Student: What is the target, and where does the binder sit?

Tutor: It is a POTRA domain of Arabidopsis thaliana TOC75-3, part of the chloroplast protein import machinery. The binder, an antibody Fv, sits on a short helix and its flanking loops, where acidic side chains lie beside hydrophobic ones. Every structure here, and every gain, loss or tie, is computed rather than measured.

Student: The target sequence is: DEEQSPDWDSHGLPANIVVQLNKLSGFKKYKVSDIMFFDRRRQTTIGTEDSFFEMVSIRPGGVYTKAQLQKELETLATCGMFEKVDLEGKTKPDGTLGVTISFAES

The starting design is: VH: QVQLVQSGAEVKKPGASVKVSCKASGYLNNLDYIHWVRQAPGQGLEWMGRISFKSGDTKYAPRLQDRVTMTRDTSTSTVYMELSSLRSEDTAVYYCARGSRSIISYWGQGTTVTVSS VL: DVVMTQSPLSLPVTLGQPASISCKSSQSLLNSRGLNLLNWFQQRPGQSPRRLIYEAKYRYSGVPDRFSGSGSGTDFTLKISRVEAEDVGVYYCMQGYSTLFTFGQGTRLEIK

Predicted structure:
Amino acid sequence: DEEQSPDWDSHGLPANIVVQLNKLSGFKKYKVSDIMFFDRRRQTTIGTEDSFFEMVSIRPGGVYTKAQLQKELETLATCGMFEKVDLEGKTKPDGTLGVTISFAES
Amino acid sequence: QVQLVQSGAEVKKPGASVKVSCKASGYLNNLDYIHWVRQAPGQGLEWMGRISFKSGDTKYAPRLQDRVTMTRDTSTSTVYMELSSLRSEDTAVYYCARGSRSIISYWGQGTTVTVSS
Amino acid sequence: DVVMTQSPLSLPVTLGQPASISCKSSQSLLNSRGLNLLNWFQQRPGQSPRRLIYEAKYRYSGVPDRFSGSGSGTDFTLKISRVEAEDVGVYYCMQGYSTLFTFGQGTRLEIK
């Protein structure tokens, strides 16, 4: 399969660190390697069969800007179901971003 | 780990009703549904409807909406599906399944309902 | 109603060979967020259906990576890269785009 250079880039961040959404560059696109949801009240990771995945469109392999990720978080934060919602990225050696959305239900 | 445990097999005569229960273990949130799907012998899968566990809101397949009723008991984490005016073609395995507005994920073990005169 | 059409309906396969199952919908399953709301299930003989793939291409936890899903809009494919004996069963696609879920007819995979 023929493909040009990727138009995503997490370079400029060390690998294997956790980065808050507000620290991402607004000039870059980020390829998401994985996404998971963390339920703060139950202290557990939620799988893909949970209905929370329907509330966001972030998916493994997708390429997103900081603004797109912020919009996804704002949608969750303003829907009235959550007391608190945060998004963190974990940088990977291959330059992709692992996303964790943590939440506490109202 | 989510489990769905259904009530046991039923034998019914035409014209009767059947009510199948589905008990869920684990947490169900505001967006979780219990779906019902049936499978006649040697046939494929037919979606019957769904119920929101938290709100009780239902949606039924049009072919069945005049004969099917789904209810839930939040205190026991149990969903019920009742099918009335039974016919021989209602003979099937009835499955409950946990899902969302767009997916079905965990399936119960199935409940065989046999309608015969 | 959204009609889901699978082909082939019967699929004999030699162990170790790839298998490919087609599923076509009567309307697009692509939602406004860019997600294809197409699901795949496996039903082994005598068992309840088992989840395989959601949103056309994402495997559930515990599903071997020899299973892959692809496609968009109205045309979808489930592939098994190297068929194993445990893969015998009936495979169903299901659309979750409409509130009225509908299944394909099923594809029976057998070892020849």

How do we name the residues?

Tutor: HC and LC mark the binder's heavy and light chains, and residues without either label are the target's. Numbering runs sequentially along each chain, not by an antibody scheme.

Student: The first mutant changes HC asparagine 29 to tyrosine, HC serine 52 to lysine and LC serine 98 to threonine. The asparagine, in CDR-H1, hydrogen-bonds to Ser51 and rests on Phe52, while neither binder serine has a steady contact. Suppose I claim it binds better than the start. Do you agree?

Tutor: I agree, it is predicted to bind better, and it becomes the best design so far. HC Tyr29 hydrogen-bonds to Asp39 and lies against Ile46, Phe52, Phe103 and Glu105. The other two still lack steady contacts, but with three simultaneous mutations, none can take the credit.

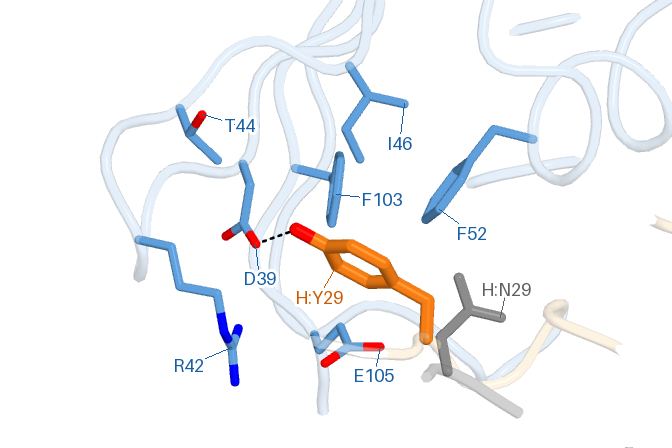
HC asparagine 29 to tyrosine, with the old side chain gray, the new one orange, and target residues including Asp39, Ile46, Phe52 and Phe103 blue. Only one of the repeated predictions is pictured each time, with dashes for its possible hydrogen bonds; the discussion ignores those that don't recur across predictions.

Student: HC Asn30 only grazes Met81 and Glu105. True or false: changing HC asparagine 30 to serine strengthens binding.

Tutor: True, predicted binding improves, and the serine is carried forward. It hydrogen-bonds to Glu105 through both backbone and side chain, perhaps because a shorter residue fits closer. Elsewhere, HC Leu31 and HC Tyr33 reach Asp7, and HC Arg50 reaches Gln4.

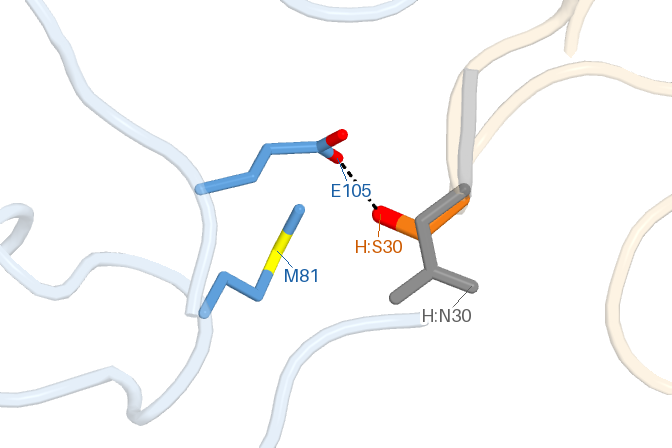
HC asparagine 30 to serine beside Met81 and Glu105, with the old binder laid onto the new pose.

Student: LC Thr99, in CDR-L3, rests against Gln4. Would LC threonine 99 to serine make binding worse or better?

Tutor: Worse, by prediction, so this mutant is set aside. Serine still touches Gln4, but salt bridges from HC Lys52 to Asp7 and HC Arg98 to Asp50 disappear. The cost may therefore be indirect.

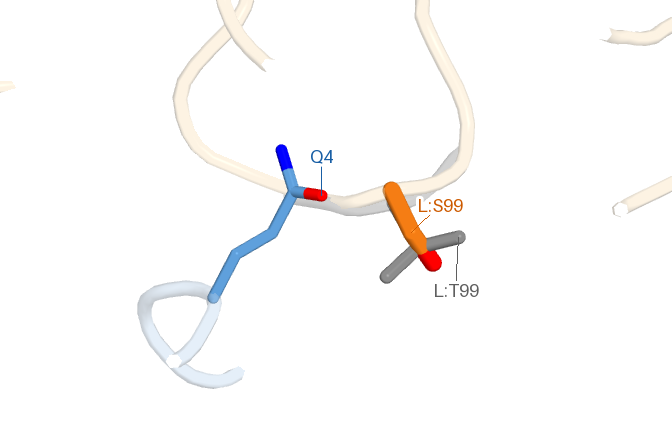
LC threonine 99 to serine beside Gln4.

Student: HC Ile103, in CDR-H3, brushes Glu54, and LC Glu55, in CDR-L2, forms a salt bridge with Arg59. Could HC isoleucine 103 to asparagine plus LC glutamate 55 to tryptophan boost binding?

Tutor: No, the pair is expected to reduce it. The asparagine hardly reaches Glu54, while the tryptophan lies against Phe53, Glu54 and Arg59. Giving up a charge pair for bulk may hurt, and CDR-H3 loses bonds to Glu54, but the two effects cannot be separated.

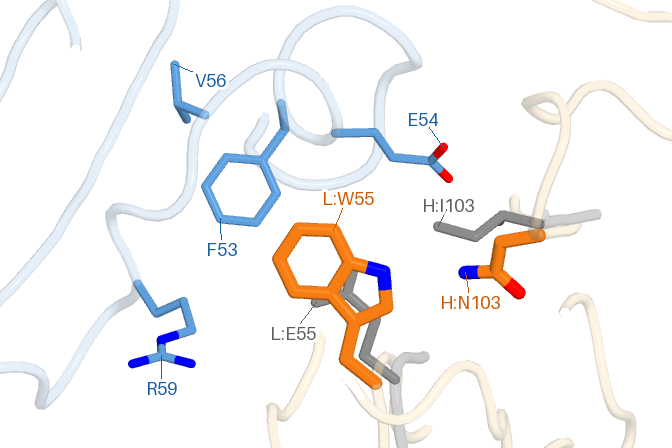
LC glutamate 55 to tryptophan and HC isoleucine 103 to asparagine, near Phe53, Glu54 and Arg59.

Student: What's the verdict on HC tyrosine 106 to asparagine? That CDR-H3 ring leans on Glu49.

Tutor: Indifferent, with no real change predicted, so tyrosine stays. Asparagine makes no lasting contact, which suggests that the ring's contribution is small or replaceable.

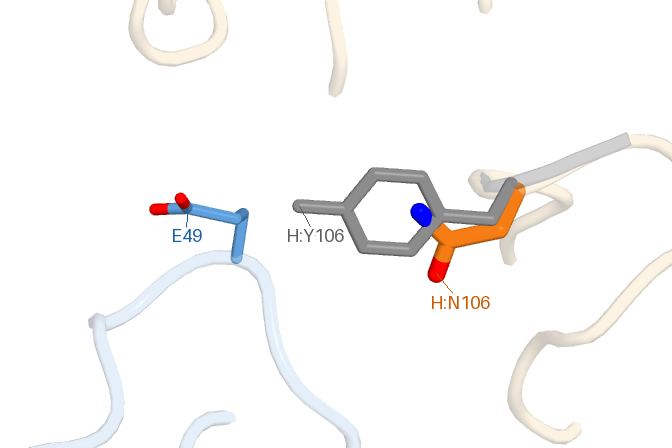
HC tyrosine 106 to asparagine near Glu49.

Student: The backbone of LC Gly96, in CDR-L3, hydrogen-bonds to Gln4. Agree or disagree: LC glycine 96 to histidine beats the best design so far.

Tutor: Disagree; it is modelled to bind worse. Histidine loses that bond and only skims Glu54. The pose shifts, and heavy-chain contacts with Gln4 and Asp7 go too. There is probably too little room here for a large side chain.

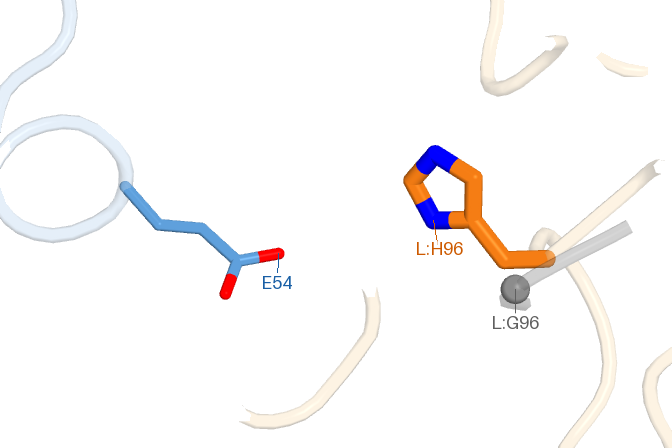
LC glycine 96 to histidine near Glu54.

Student: HC Ser30 hydrogen-bonds to Glu105. True or false: HC serine 30 to threonine strengthens binding.

Tutor: False; computed binding is essentially unchanged, and serine stays. Threonine keeps the hydroxyl and the bonds to Glu105, and its added contact with Met81 seems to bring little.

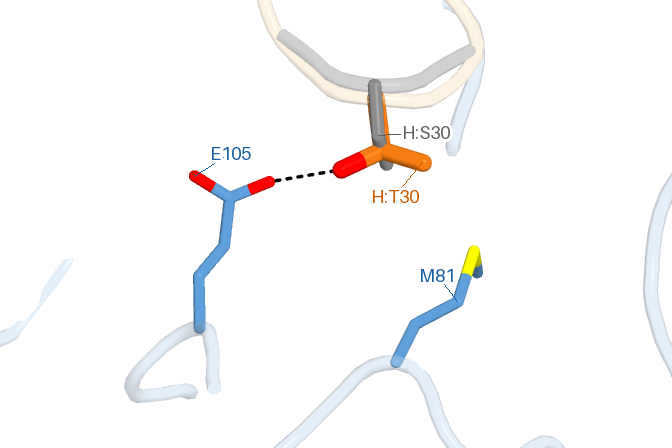
HC serine 30 to threonine beside Met81 and Glu105.

Student: LC Arg33, in CDR-L1, bonds to the backbone of Glu54 and Met55, and LC Thr99 touches Gln4. Would LC arginine 33 to lysine with LC threonine 99 to serine be worse or better?

Tutor: Neither, in the prediction, so the pair is not kept. Lysine retains the bond to Glu54, and serine still meets Gln4. These contacts don't explain why the serine's earlier penalty vanishes.

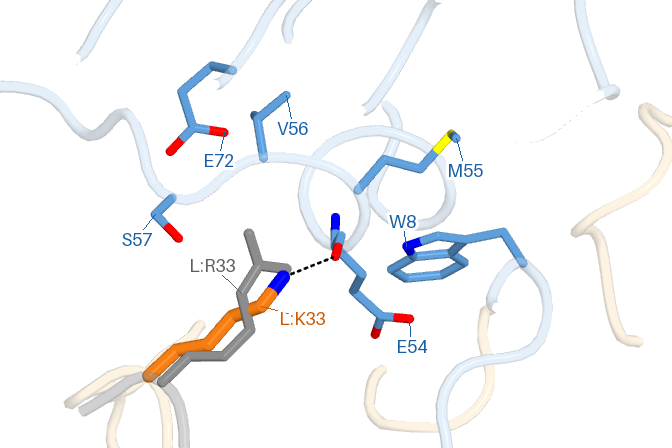
LC arginine 33 to lysine near Glu54, Met55 and Val56.

Student: Could HC isoleucine 103 to arginine, together with LC threonine 99 to serine, boost binding? The isoleucine scarcely reaches Glu54, and the threonine sits against Gln4.

Tutor: Yes, a slight boost is predicted, and both are carried forward. HC Arg103 forms a salt bridge with Glu54 and hydrogen-bonds to the backbone of Thr48 and Asp50, while LC Ser99 stays on Gln4. Since the serine alone fares worse, the arginine is the likely source, its long, positive side chain suiting this acidic patch.

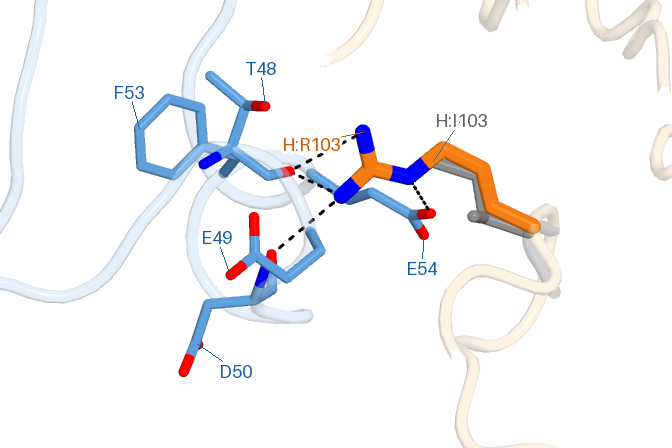
HC isoleucine 103 to arginine among Thr48, Asp50 and Glu54.

Student: LC Tyr97 lies against Glu2 and Glu3, LC Thr98 against Asp1, and both backbones bond to Gln4. What's the verdict on LC tyrosine 97 to phenylalanine with LC threonine 98 to serine?

Tutor: No real change in modelled binding, so neither is kept. Phenylalanine preserves the packing but loses its bond to Gln4. Serine keeps its own contacts and adds a hydrogen bond to Asp1, so the changes may balance.

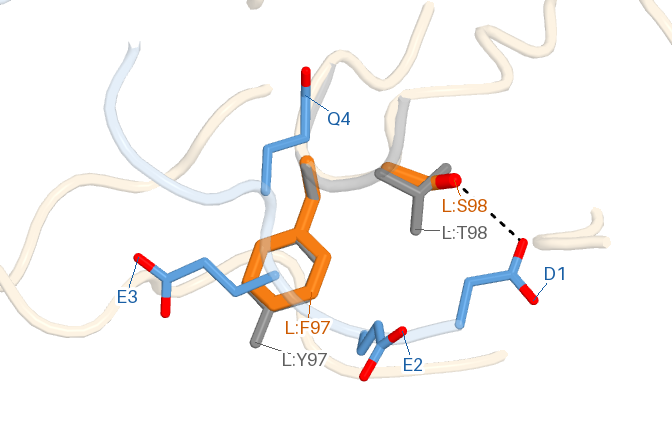
LC tyrosine 97 to phenylalanine and LC threonine 98 to serine, along Asp1 to Gln4.

Student: HC Arg101, in CDR-H3, bonds to Gln4 and Ser5, touches Trp8, and forms salt bridges with Asp7 and Glu54. Suppose I claim HC arginine 101 to valine binds better. Do you agree?

Tutor: I disagree; it is predicted to be about equal, and arginine stays. Valine merely brushes Glu54, and the pose shifts. New contacts from HC Arg98 and HC Arg103 may compensate, but the contacts don't really explain so small an effect.

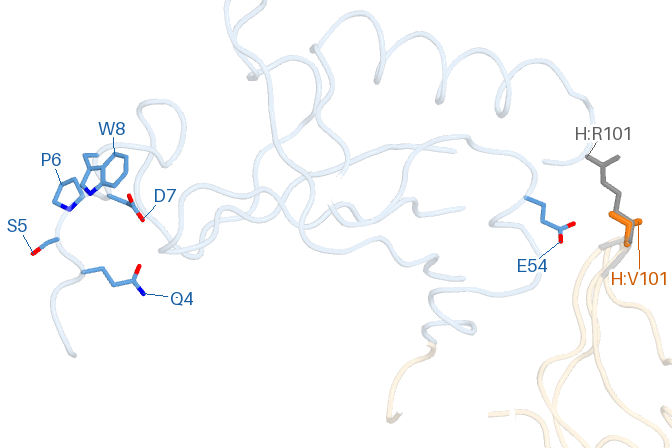
HC arginine 101 to valine near Gln4, Asp7, Trp8 and Glu54.

Student: True or false: LC threonine 98 to serine alone, at the position touching Asp1 and Gln4, strengthens binding.

Tutor: False; predicted binding gets weaker. This time the serine holds no steady contact, and HC Leu31 parts from Asp7 and Trp8. The hold on the target's N-terminal stretch may loosen, though that need not be the cause.

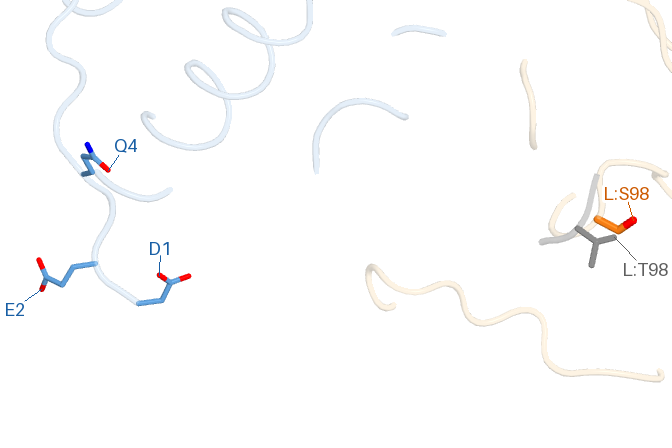
LC threonine 98 to serine near Asp1, Glu2 and Gln4.

Student: LC Arg33 now bonds to Ser57 and the backbone of Glu54 and Val56. Would LC arginine 33 to asparagine make binding worse or better?

Tutor: Neither, as computed, so arginine remains. The shorter asparagine loses those bonds, while HC Asp32 and HC Arg98 settle against Thr48. The arginine's bonds appear dispensable.

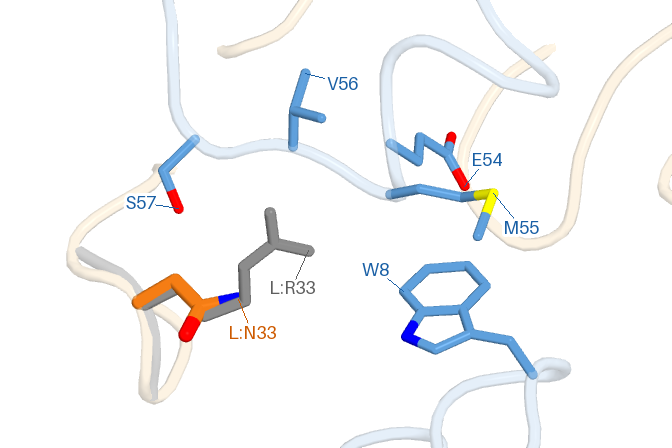
LC arginine 33 to asparagine near Glu54, Val56 and Ser57.

Student: Could LC threonine 98 to histidine boost binding, given that the threonine meets Asp1 and Gln4?

Tutor: No, binding is expected to stay level, and threonine is retained. Histidine loses both contacts, and HC Leu31 again leaves Asp7 and Trp8. Serine shows the same losses and fares worse, so they cannot account for the difference.

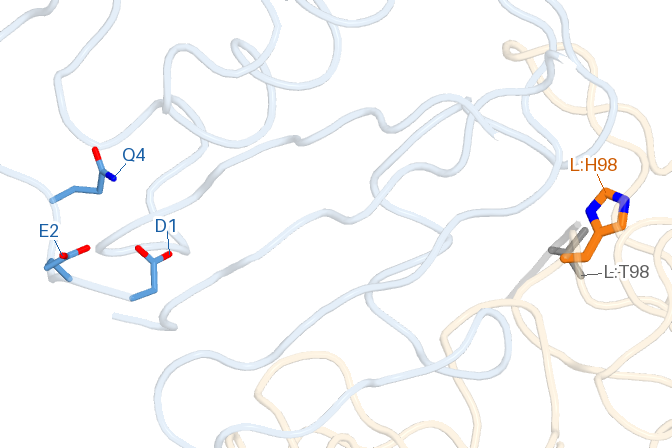
LC threonine 98 to histidine near Asp1, Glu2 and Gln4.

Student: What's the verdict on LC tyrosine 97 to valine with LC threonine 98 to serine? Together, the old residues cover Asp1 through Gln4.

Tutor: Indifferent: predicted binding hardly moves, and neither is kept. Both positions lose steady contact with the target. Why the pair is tolerated when the serine alone is not remains unexplained.

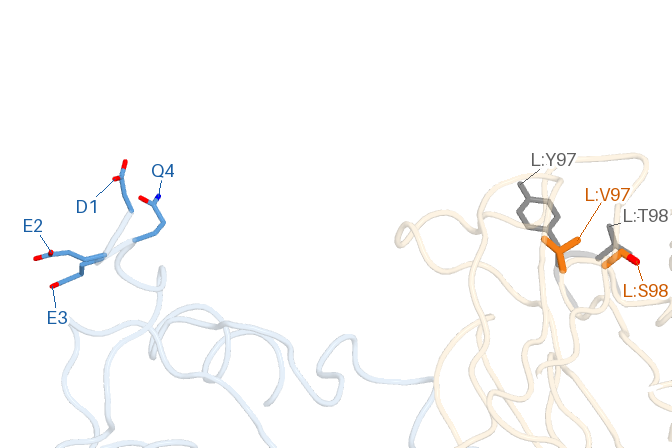
LC tyrosine 97 to valine and LC threonine 98 to serine, along Asp1 to Gln4.

Student: Now take HC aspartate 32 to glutamate, HC arginine 103 to alanine and LC tyrosine 97 to valine. The aspartate bonds to Ser51 near the like-charged Asp50, the arginine holds Thr48, Asp50 and Glu54, and the tyrosine meets Glu2 through Gln4. Agree or disagree: this mutant binds better.

Tutor: Disagree; it binds worse in the prediction, and the pose shifts. Glutamate only grazes Ser51, alanine just rests on Asp50, and valine makes no lasting contact. Losing the arginine's bonds plausibly matters, but no single mutation can be blamed.

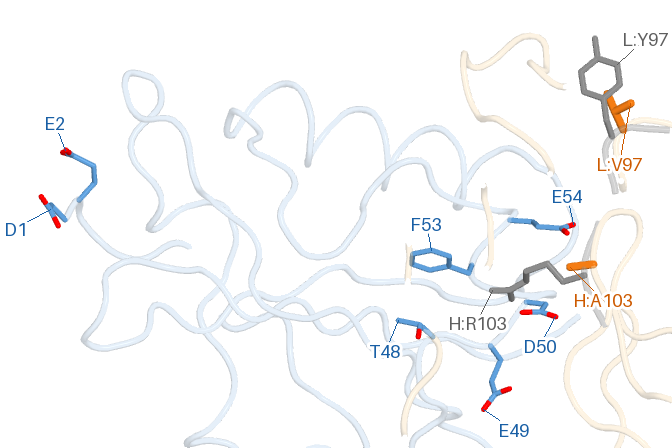
HC arginine 103 to alanine and LC tyrosine 97 to valine, with Glu2, Thr48, Asp50 and Glu54.

Student: HC Tyr29 bonds to Asp39 and lies against Ile46, Phe52 and Phe103. True or false: HC tyrosine 29 to asparagine, the starting residue, strengthens binding.

Tutor: True, modelled binding improves slightly, and this becomes the best design so far. Asparagine hydrogen-bonds to Asp50 and still touches Phe52. HC Tyr27 bonds to Glu105 as HC Ser30 loses a bond there, and HC Asp32 no longer sits close to Asp50, which may ease repulsion. So the first mutant's gain need not come from its tyrosine.

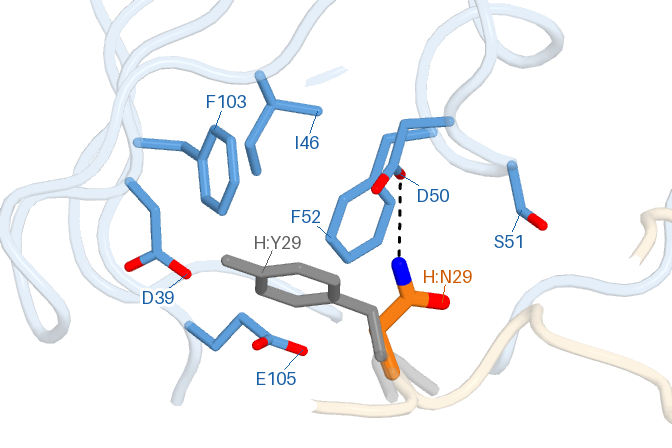
HC tyrosine 29 to asparagine among Asp39, Asp50 and Phe52.

Student: HC Tyr27 contacts Arg42 and Glu105, LC Gln27 bonds to Asp1, and LC Tyr60 leans on Glu49. Would HC tyrosine 27 to glutamine, LC glutamine 27 to aspartate and LC tyrosine 60 to lysine together be worse or better?

Tutor: Worse, by prediction. HC Gln27 barely reaches Arg42, LC Asp27 puts a negative charge beside Asp1, and LC Lys60 still touches Glu49. Lost packing and charge repulsion could both contribute.

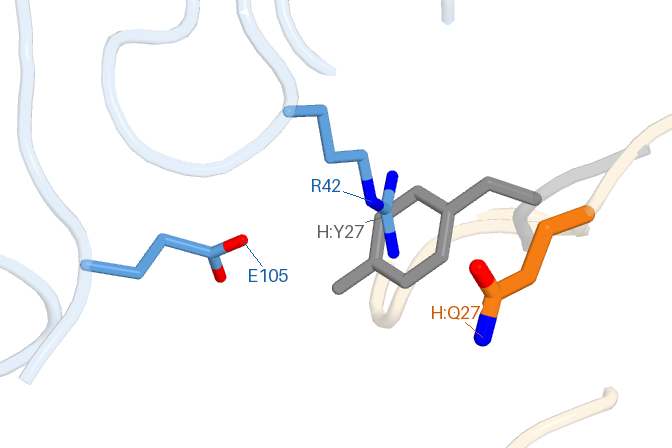
HC tyrosine 27 to glutamine near Arg42 and Glu105.

Student: What's the verdict on LC serine 99 to glutamine, where the serine touches Gln4?

Tutor: Unfavorable: weaker binding is predicted, so serine stays. Glutamine still meets Gln4, but HC Lys52 and HC Arg101 lose contacts with Asp7. The longer side chain may nudge the target's N-terminal stretch out of place.

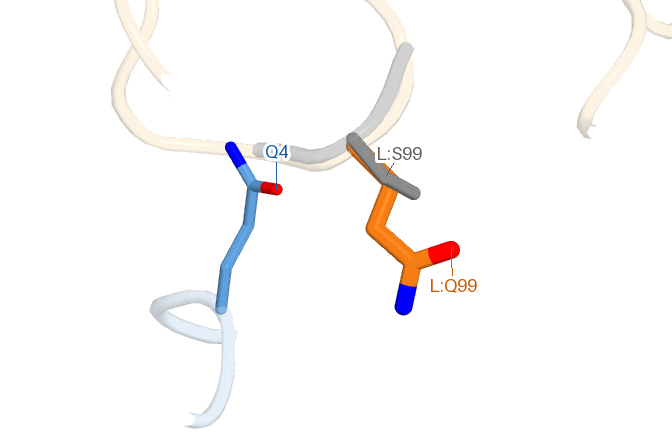
LC serine 99 to glutamine beside Gln4.

Student: Which design is best overall?

Tutor: The one that restores HC Asn29. It differs from the start by HC Ser30, HC Lys52, HC Arg103, LC Thr98 and LC Ser99, and is predicted to bind far better, although confidence in its modelled interface is moderate. Its sequence is: VH: QVQLVQSGAEVKKPGASVKVSCKASGYLNSLDYIHWVRQAPGQGLEWMGRIKFKSGDTKYAPRLQDRVTMTRDTSTSTVYMELSSLRSEDTAVYYCARGSRSRISYWGQGTTVTVSS VL: DVVMTQSPLSLPVTLGQPASISCKSSQSLLNSRGLNLLNWFQQRPGQSPRRLIYEAKYRYSGVPDRFSGSGSGTDFTLKISRVEAEDVGVYYCMQGYTSLFTFGQGTRLEIK

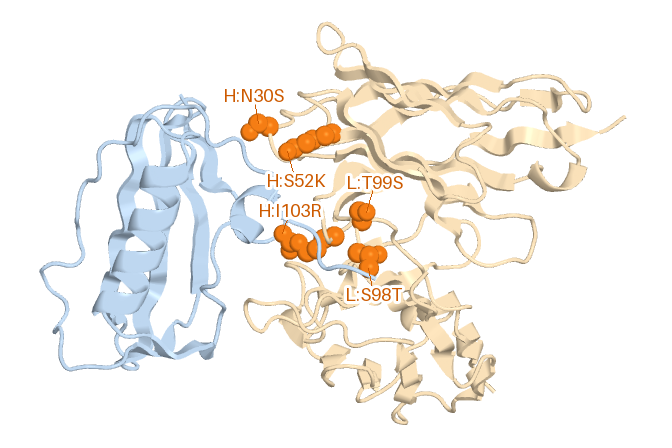
The whole final complex, with the target pale blue, the binder pale orange and side chains that differ from the start as orange spheres.

Student: So what does this target want from a binder?

Tutor: The predictions favor positive charges and hydrogen-bond donors facing its acidic residues: HC Arg103 at Glu54, HC Arg98 at Asp50 and HC Lys52 at Asp7. LC Glu55 supplies the opposite charge for Arg59. HC Leu31 covers the hydrophobic patch of Trp8, Phe52, Met55 and Met81, though no mutant tests it. Nearby, the predictions favor a small hydroxyl residue at HC 30 and, slightly, asparagine over tyrosine at HC 29. Along the target's N-terminal stretch, they favor glycine at LC 96, a small residue at LC 99 and, beside LC Tyr97, threonine over serine at LC 98.

They argue against bulk at LC 96 or LC 99. Less certainly, since these mutations come in groups, they disfavor an acid beside Asp1 and the loss of HC Tyr27, HC Arg103 or LC Glu55. HC 101, HC 106 and LC 33 tolerate the replacements tried, so a residue with many modelled contacts is not always one the binder needs.